Engineer: The starting design is an antibody Fv against a phosphopantetheine-binding protein from Actinomycetes, with each chain numbered sequentially.

Target: MEAYPVAGVSWERFAEVLEPYMSRLTGGISRQTELEAAGLDSLSLVELVVVIETEWDVELPLDALNWDTFATAGTLFDAVTGVVARAK

Starting design: VH: EVQLLESGPELVRLGASVKVSCKASGYRSNILVFYWVKQSHGKSLEWIGYIIIFLDYSSYNQKFKGKATLTVDKSSSTAFMHLNSLTSEDSAVYYCARMTFITRKSLTYDYWGQGTSVTVSS VL: DIVMTQAAPSVPVTPGESVSISCRSSKSLKGSRGYYFLYWFLQRPGQSPQLLIYRWSNRASGVPDRFSGSGSGTAFTLRISKVEAEDVGVYYCMQAKHTHLTFGGGTKLDVK

Predicted complex (target, then binder):
Amino acid sequence: MEAYPVAGVSWERFAEVLEPYMSRLTGGISRQTELEAAGLDSLSLVELVVVIETEWDVELPLDALNWDTFATAGTLFDAVTGVVARAK
Amino acid sequence: EVQLLESGPELVRLGASVKVSCKASGYRSNILVFYWVKQSHGKSLEWIGYIIIFLDYSSYNQKFKGKATLTVDKSSSTAFMHLNSLTSEDSAVYYCARMTFITRKSLTYDYWGQGTSVTVSS
Amino acid sequence: DIVMTQAAPSVPVTPGESVSISCRSSKSLKGSRGYYFLYWFLQRPGQSPQLLIYRWSNRASGVPDRFSGSGSGTAFTLRISKVEAEDVGVYYCMQAKHTHLTFGGGTKLDVK
């Protein structure tokens, strides 16, 4: 078998999950997109955690529930893929 | 199953303070946000505010600024509401709740505490 | 603040009949994606409120088909078909368009 393992989280699907919260963003979401500046606020951050956990059937650890993890789309993506990979 | 357990009824004097607790238990027992609601006898529900347990962030209805203070104890998944300078108008049942408003259809839910009756005596 | 008005403080009904409960908002509750941020709660006697309808027309989990929500803009209706004795209580509308949530005054369903 020549394929490498996939974490089960595609960037495209991840960006689709974020899109409803990006109310101030014009154009596409990139890894450098700053989530708070793009429209994520404290209450919608909480809602997004629930959406992510359901979408990928995982539980984000307590130490990931902060604005450092949610700083950019890239930092969040890496946290989510890490959690999903470890759940396998 | 998620449960919210509030502290018991309080009978307090005019001008005193009271602290209502709301402890979360069950699945995901460290509930991420606590909403607080007031219901005076014969009146509608009034939004007090919310507190987000892991962001140390709270937001208040302007009517309750200066009256209510929301805090959390992260280690015990317990939210607190402190009411100061009590008057007869503060006599009410106080609910804590967890609700979703902007979630996909399968994720919409609400969980409420049983209510804490606060009676301010003259 | 968005003022929520339920003009009828109570509505009498006989079990088996249908009833409608109205709610008005002082501003449109329409969000950017076409949803209305209007919610209905039931508070049965001696109980905490419970969510019935979210985003104006969607039944919450476990809510029977006889409950339905409709409306648009600033005018909304909760319909209860074939009312049952367990439906007694006070029905509240609530808006979540803005983070300063506001409730209607409530409509008591007075079941014979």

How does it sit?

Analyst: Mainly through its heavy-chain loops. Heavy L32, V33, Y50, I52, L55 and Y57 cover the target helix around S42, L43 and V46. Heavy R28 forms salt bridges with target E53 and E59, while CDR-H3 reaches target Y21, E47 and V51. Every structure, gain and loss here is a computational estimate, not a measurement. At each step the parent is the best design so far, and residues without a heavy or light label belong to the target.

Engineer: Heavy I52 lies against S42 and V46, and heavy F54 against L62 and L65. Could heavy I52M/F54Y cost the binder some grip?

Analyst: Yes, the predicted grip loosens greatly, and no reliable pose emerges. A flexible methionine or an added hydroxyl may suit this greasy patch poorly.

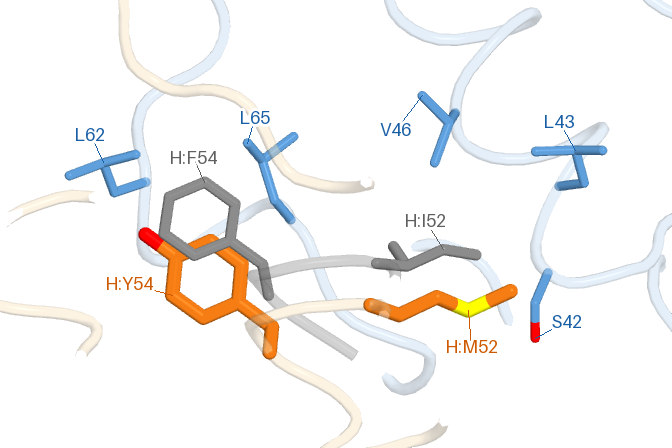
Heavy I52M/F54Y overlaid on the parent's pose near V46, L62 and L65, with old side chains gray, new ones orange and target residues blue. Here and below, any dashes link polar atoms that lie close in one sampled model; some don't hold up in repeat predictions, and the text doesn't count them.

Engineer: Heavy L55 touches S42, and heavy Y109 grazes V50. Does heavy L55K/Y109N improve binding, or is it a liability?

Analyst: It's a large predicted liability, with no trustworthy pose. Both replacements give up hydrophobic surface, so either could be responsible.

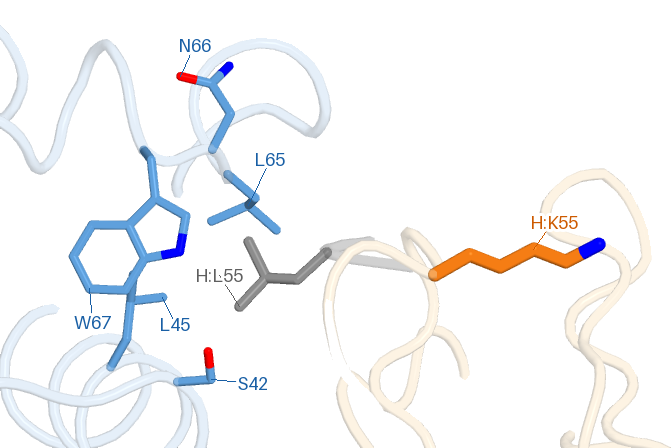
Heavy L55K overlaid on the parent's pose near S42, L45 and L65.

Engineer: Heavy M99 has no lasting contact, heavy I102's backbone hydrogen-bonds to Y21, and heavy T103 bonds to E47. Would heavy M99D/I102V/T103S be worth keeping?

Analyst: No, predicted binding declines. Both hydrogen bonds disappear, which may explain it. The valine only brushes V50, and the aspartate and serine find no partner.

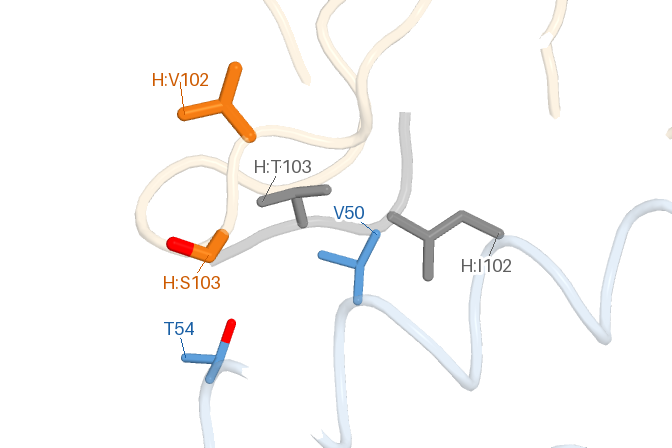
Heavy I102V/T103S near V50 and T54, with the parent overlaid on the new pose.

Engineer: Heavy V33 rests on V46, and heavy F54 on L62 and L65. Would you expect heavy V33I/F54L to loosen the hold?

Analyst: Yes, it loosens sharply in the prediction, leaving the pose uncertain. Both replacements are hydrophobic, so shape may matter as much as greasiness.

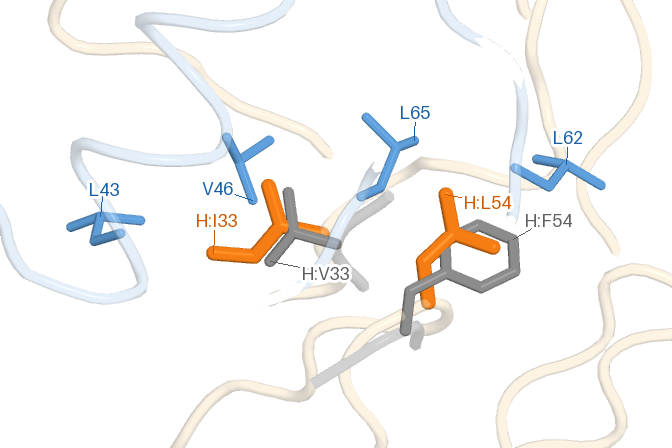
Heavy V33I/F54L near V46, L62 and L65.

Engineer: Neither heavy S29 nor heavy I31 holds a steady contact. With heavy S29V/I31R, does the binder become less sticky?

Analyst: No, it's predicted to be stickier, and this becomes the parent. Heavy R31 forms salt bridges with E53 and E59, hydrogen-bonds to the L60 backbone and leans on L65. Heavy F101 also meets E47. The valine stays unengaged, so arginine's fit to the acidic patch is the likelier cause, though it isn't tested alone.

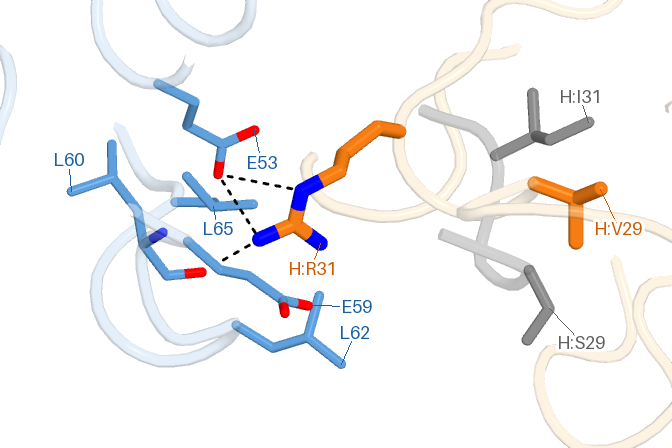
Heavy S29V/I31R near E53, E59, L60 and L65.

Engineer: Heavy R28 also pairs with E53 and E59. Could heavy R28N cost some grip?

Analyst: Yes, the modelled grip loosens. The short, neutral asparagine reaches neither glutamate, and light T99 leaves L43. Apparently the neighboring arginine doesn't make this one redundant.

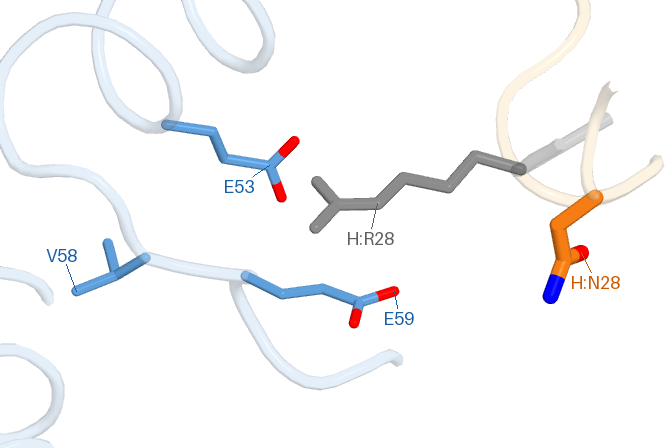
Heavy R28N near E53, V58 and E59.

Engineer: Heavy R31 engages E53, E59, L60 and L65, heavy F101 touches E47, and heavy T103 now skims P20 and Y21. Is heavy R31K/F101L/T103S an improvement or a liability?

Analyst: A severe predicted liability, without a dependable pose. Lysine keeps the charge but lacks arginine's broad hydrogen-bonding head. That could matter, but so could losing the phenyl ring.

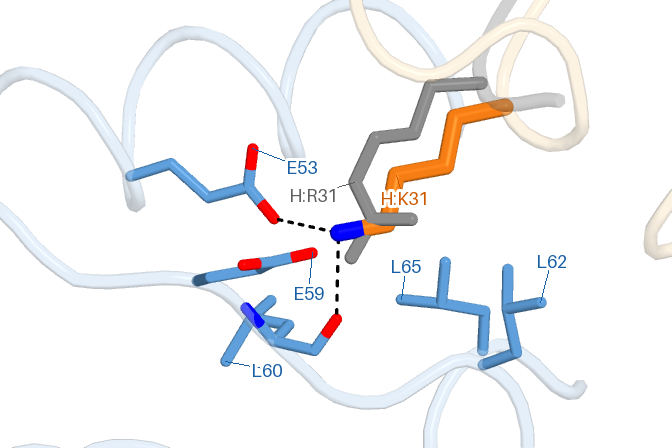
Heavy R31K near E53, E59, L60 and L65.

Engineer: Heavy Y35 grazes L43, and heavy F101 touches E47. Heavy R104 bonds to the E16 backbone, close to the like-charged R13. Would heavy Y35F/F101S/R104N be worth adopting?

Analyst: No, computed binding declines. Heavy F35 settles against L43, and the light chain picks up M22 and P20. But the serine and asparagine hold nothing, and heavy I52 and light T99 lose L43. Those losses seem to outweigh the gains.

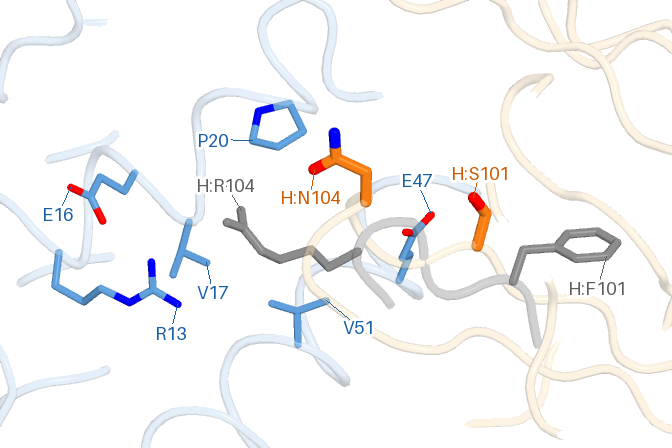
Heavy F101S/R104N near R13, E16 and E47.

Engineer: Heavy Y57 lies against S42. Would you expect heavy Y57E to loosen the hold?

Analyst: No, the predicted hold tightens, giving a new parent. The glutamate hydrogen-bonds to S42 and W67. These residues can donate hydrogen bonds, which probably makes a carboxylate a better partner than a ring.

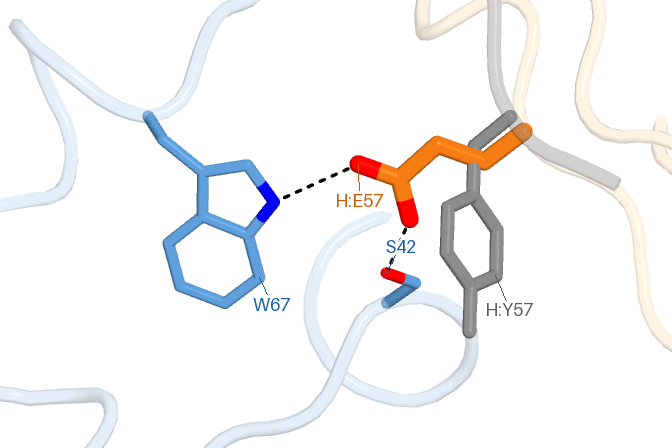
Heavy Y57E near S42 and W67.

Engineer: Heavy T103, heavy S106 and light H98 have no steady contacts in this parent. Does heavy T103S/S106V with light H98E make it less sticky?

Analyst: No, it's modelled as stickier and takes over as the parent. None of the new residues engages the target, so any effect looks indirect. Heavy R31 gains a salt bridge to E59, unsteady in the previous parent, heavy L55 reaches L45, and heavy F101 reaches V46. Heavy R104 escapes R13, while light R33 and T99 lose P20 and L43. No single replacement can be credited.

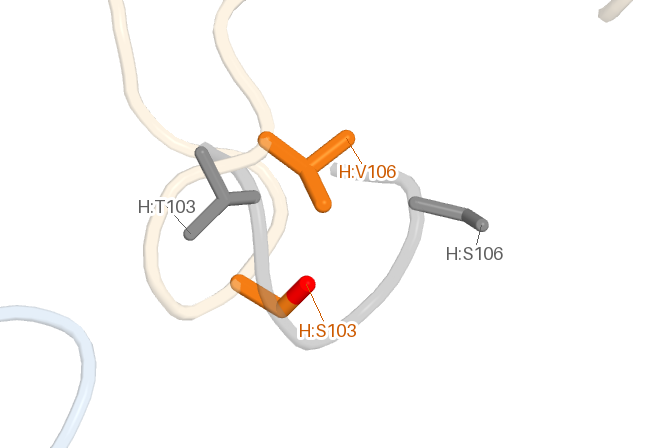
Heavy T103S/S106V with the previous parent overlaid on the new pose, and no target residue near enough to draw.

Engineer: Heavy R31 holds E53, E59, L60 and L65, and heavy F101 now covers V46, E47 and V50. Could heavy R31Y/F101L cost some grip?

Analyst: Yes, a great deal of the predicted grip goes, and the pose moves. The tyrosine merely brushes V46 and E53, and the leucine offers only a backbone hydrogen bond to E47. Losing both charge pairing and hydrophobic cover is the likely cause.

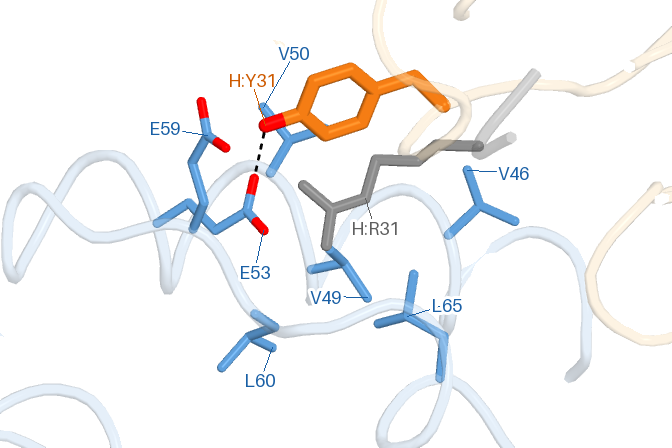
Heavy R31Y near V46, E53, E59 and L60.

Engineer: Heavy R28 pairs with E53 and E59, and heavy L55 touches S42, L45 and N66. Does heavy R28I/L55I help, or is it a liability?

Analyst: It's a major predicted liability. The binder shifts, heavy I28 finds no partner, heavy I55 only skims S42, L65 and W67, and heavy E57 loses W67. Isoleucine cannot form salt bridges, and its earlier branching may fit leucine's spot badly.

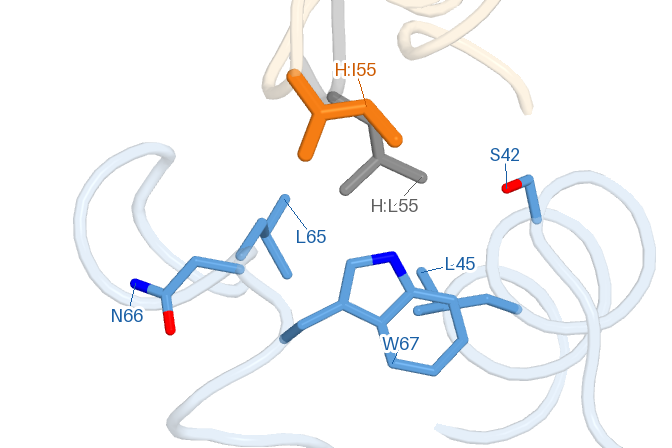
Heavy L55I near S42, L45, N66 and W67.

Engineer: Heavy L55 keeps those contacts in the parent, heavy I102 grazes V50, and heavy K105's backbone bonds to E47. Would heavy L55F/I102L/K105V be worth keeping?

Analyst: No, predicted binding falls steeply. The phenylalanine touches S42, L45 and W67, and the leucine's backbone takes over E47 as the valine disengages. However, heavy R31 loses its E59 salt bridge and L65, and heavy I52 loses V46. Local fit may come at the expense of other anchors.

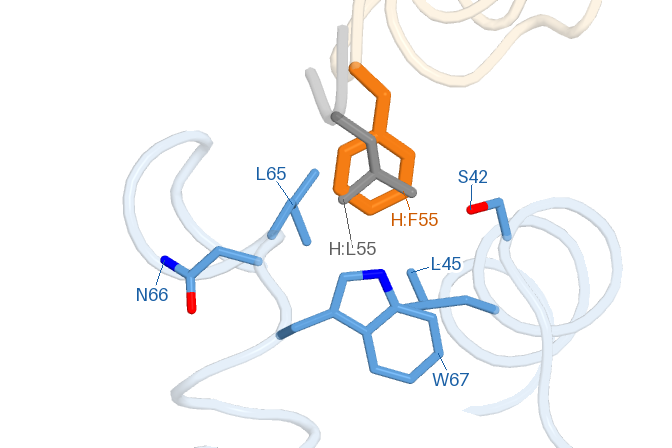
Heavy L55F near S42, L45, N66 and W67.

Engineer: Heavy E57 bonds to S42 and W67, and heavy R104 now lies along P20, Y21 and V51. Would you expect heavy E57Y/R104D to loosen the hold?

Analyst: Yes, the computed hold loosens greatly. The restored tyrosine touches S42 without the hydrogen bonds, undoing an earlier gain. The aspartate makes no lasting contact, perhaps being too short and polar for that patch.

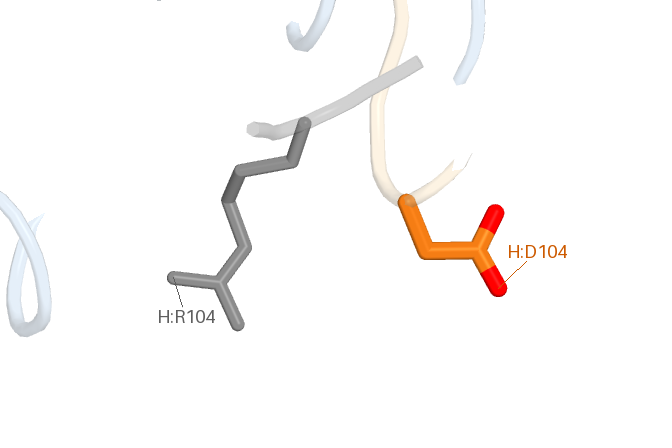
Heavy R104D with the parent overlaid on the new pose, and no target residue near enough to draw.

Engineer: Heavy R28 pairs with E53 and E59, heavy L55 meets S42, L45 and N66, and heavy F101 covers V46, E47 and V50. Is heavy R28N/L55Q/F101Y less sticky?

Analyst: Yes, far less in the prediction, and no convincing pose forms. Heavy R28N already hurts alone, and adding polar groups beside hydrophobic target residues may compound that.

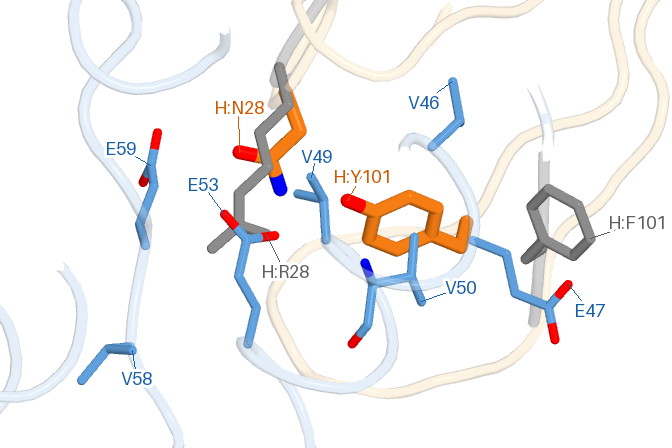
Heavy R28N/F101Y overlaid on the parent's pose near V46, E47, V50, E53 and E59.

Engineer: Heavy I52 sits against S42, L43 and V46. Could heavy I52P cost some grip?

Analyst: Yes, the predicted grip loosens drastically. Proline keeps only V46, while heavy E57 loses S42 and ends up near the like-charged E36. Proline's constrained backbone probably distorts the loop, besides covering less of the helix.

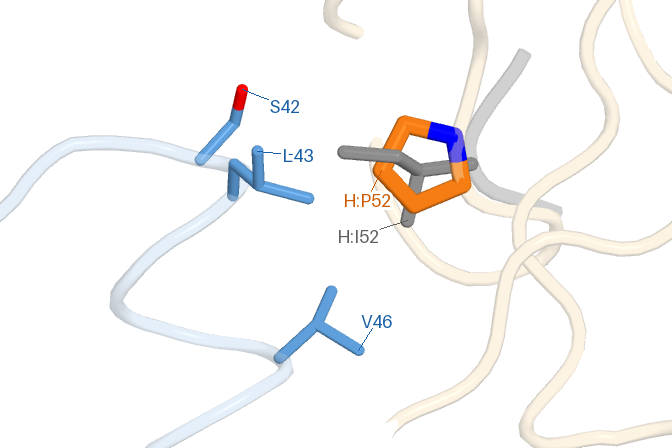
Heavy I52P near S42, L43 and V46.

Engineer: Which design comes out best?

Analyst: The one carrying heavy S29V/I31R/Y57E/T103S/S106V and light H98E. Its predicted binding is far better than the start's, with moderate confidence in the interface.

Final design: VH: EVQLLESGPELVRLGASVKVSCKASGYRVNRLVFYWVKQSHGKSLEWIGYIIIFLDESSYNQKFKGKATLTVDKSSSTAFMHLNSLTSEDSAVYYCARMTFISRKVLTYDYWGQGTSVTVSS VL: DIVMTQAAPSVPVTPGESVSISCRSSKSLKGSRGYYFLYWFLQRPGQSPQLLIYRWSNRASGVPDRFSGSGSGTAFTLRISKVEAEDVGVYYCMQAKETHLTFGGGTKLDVK

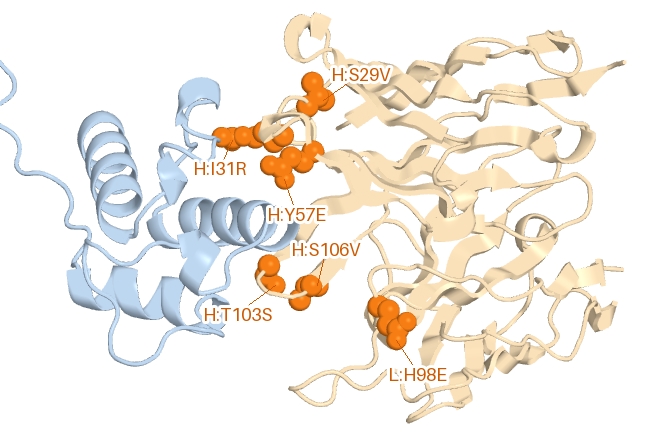
The final complex, with the target pale blue, the binder pale orange and side chains that differ from the start as orange spheres.

Engineer: What does this target want from a binder?

Analyst: The predictions favor arginines at heavy 28 and 31 facing E53 and E59, and glutamate at heavy 57 accepting hydrogen bonds from S42 and W67. Between them, they favor closely fitted hydrophobic side chains over L43, L45, V46, V50 and L65: heavy V33, Y50, I52, F54, L55 and F101. Heavy R104 adds a long side chain across P20, Y21 and V51.

They argue against removing the charge at heavy 28, returning heavy 57 to tyrosine or putting proline at heavy 52, the positions tested singly. Combined replacements suggest, less firmly, avoiding polar groups in the hydrophobic center, short side chains at heavy 104, and even conservative swaps at heavy 31, 54, 55 and 101.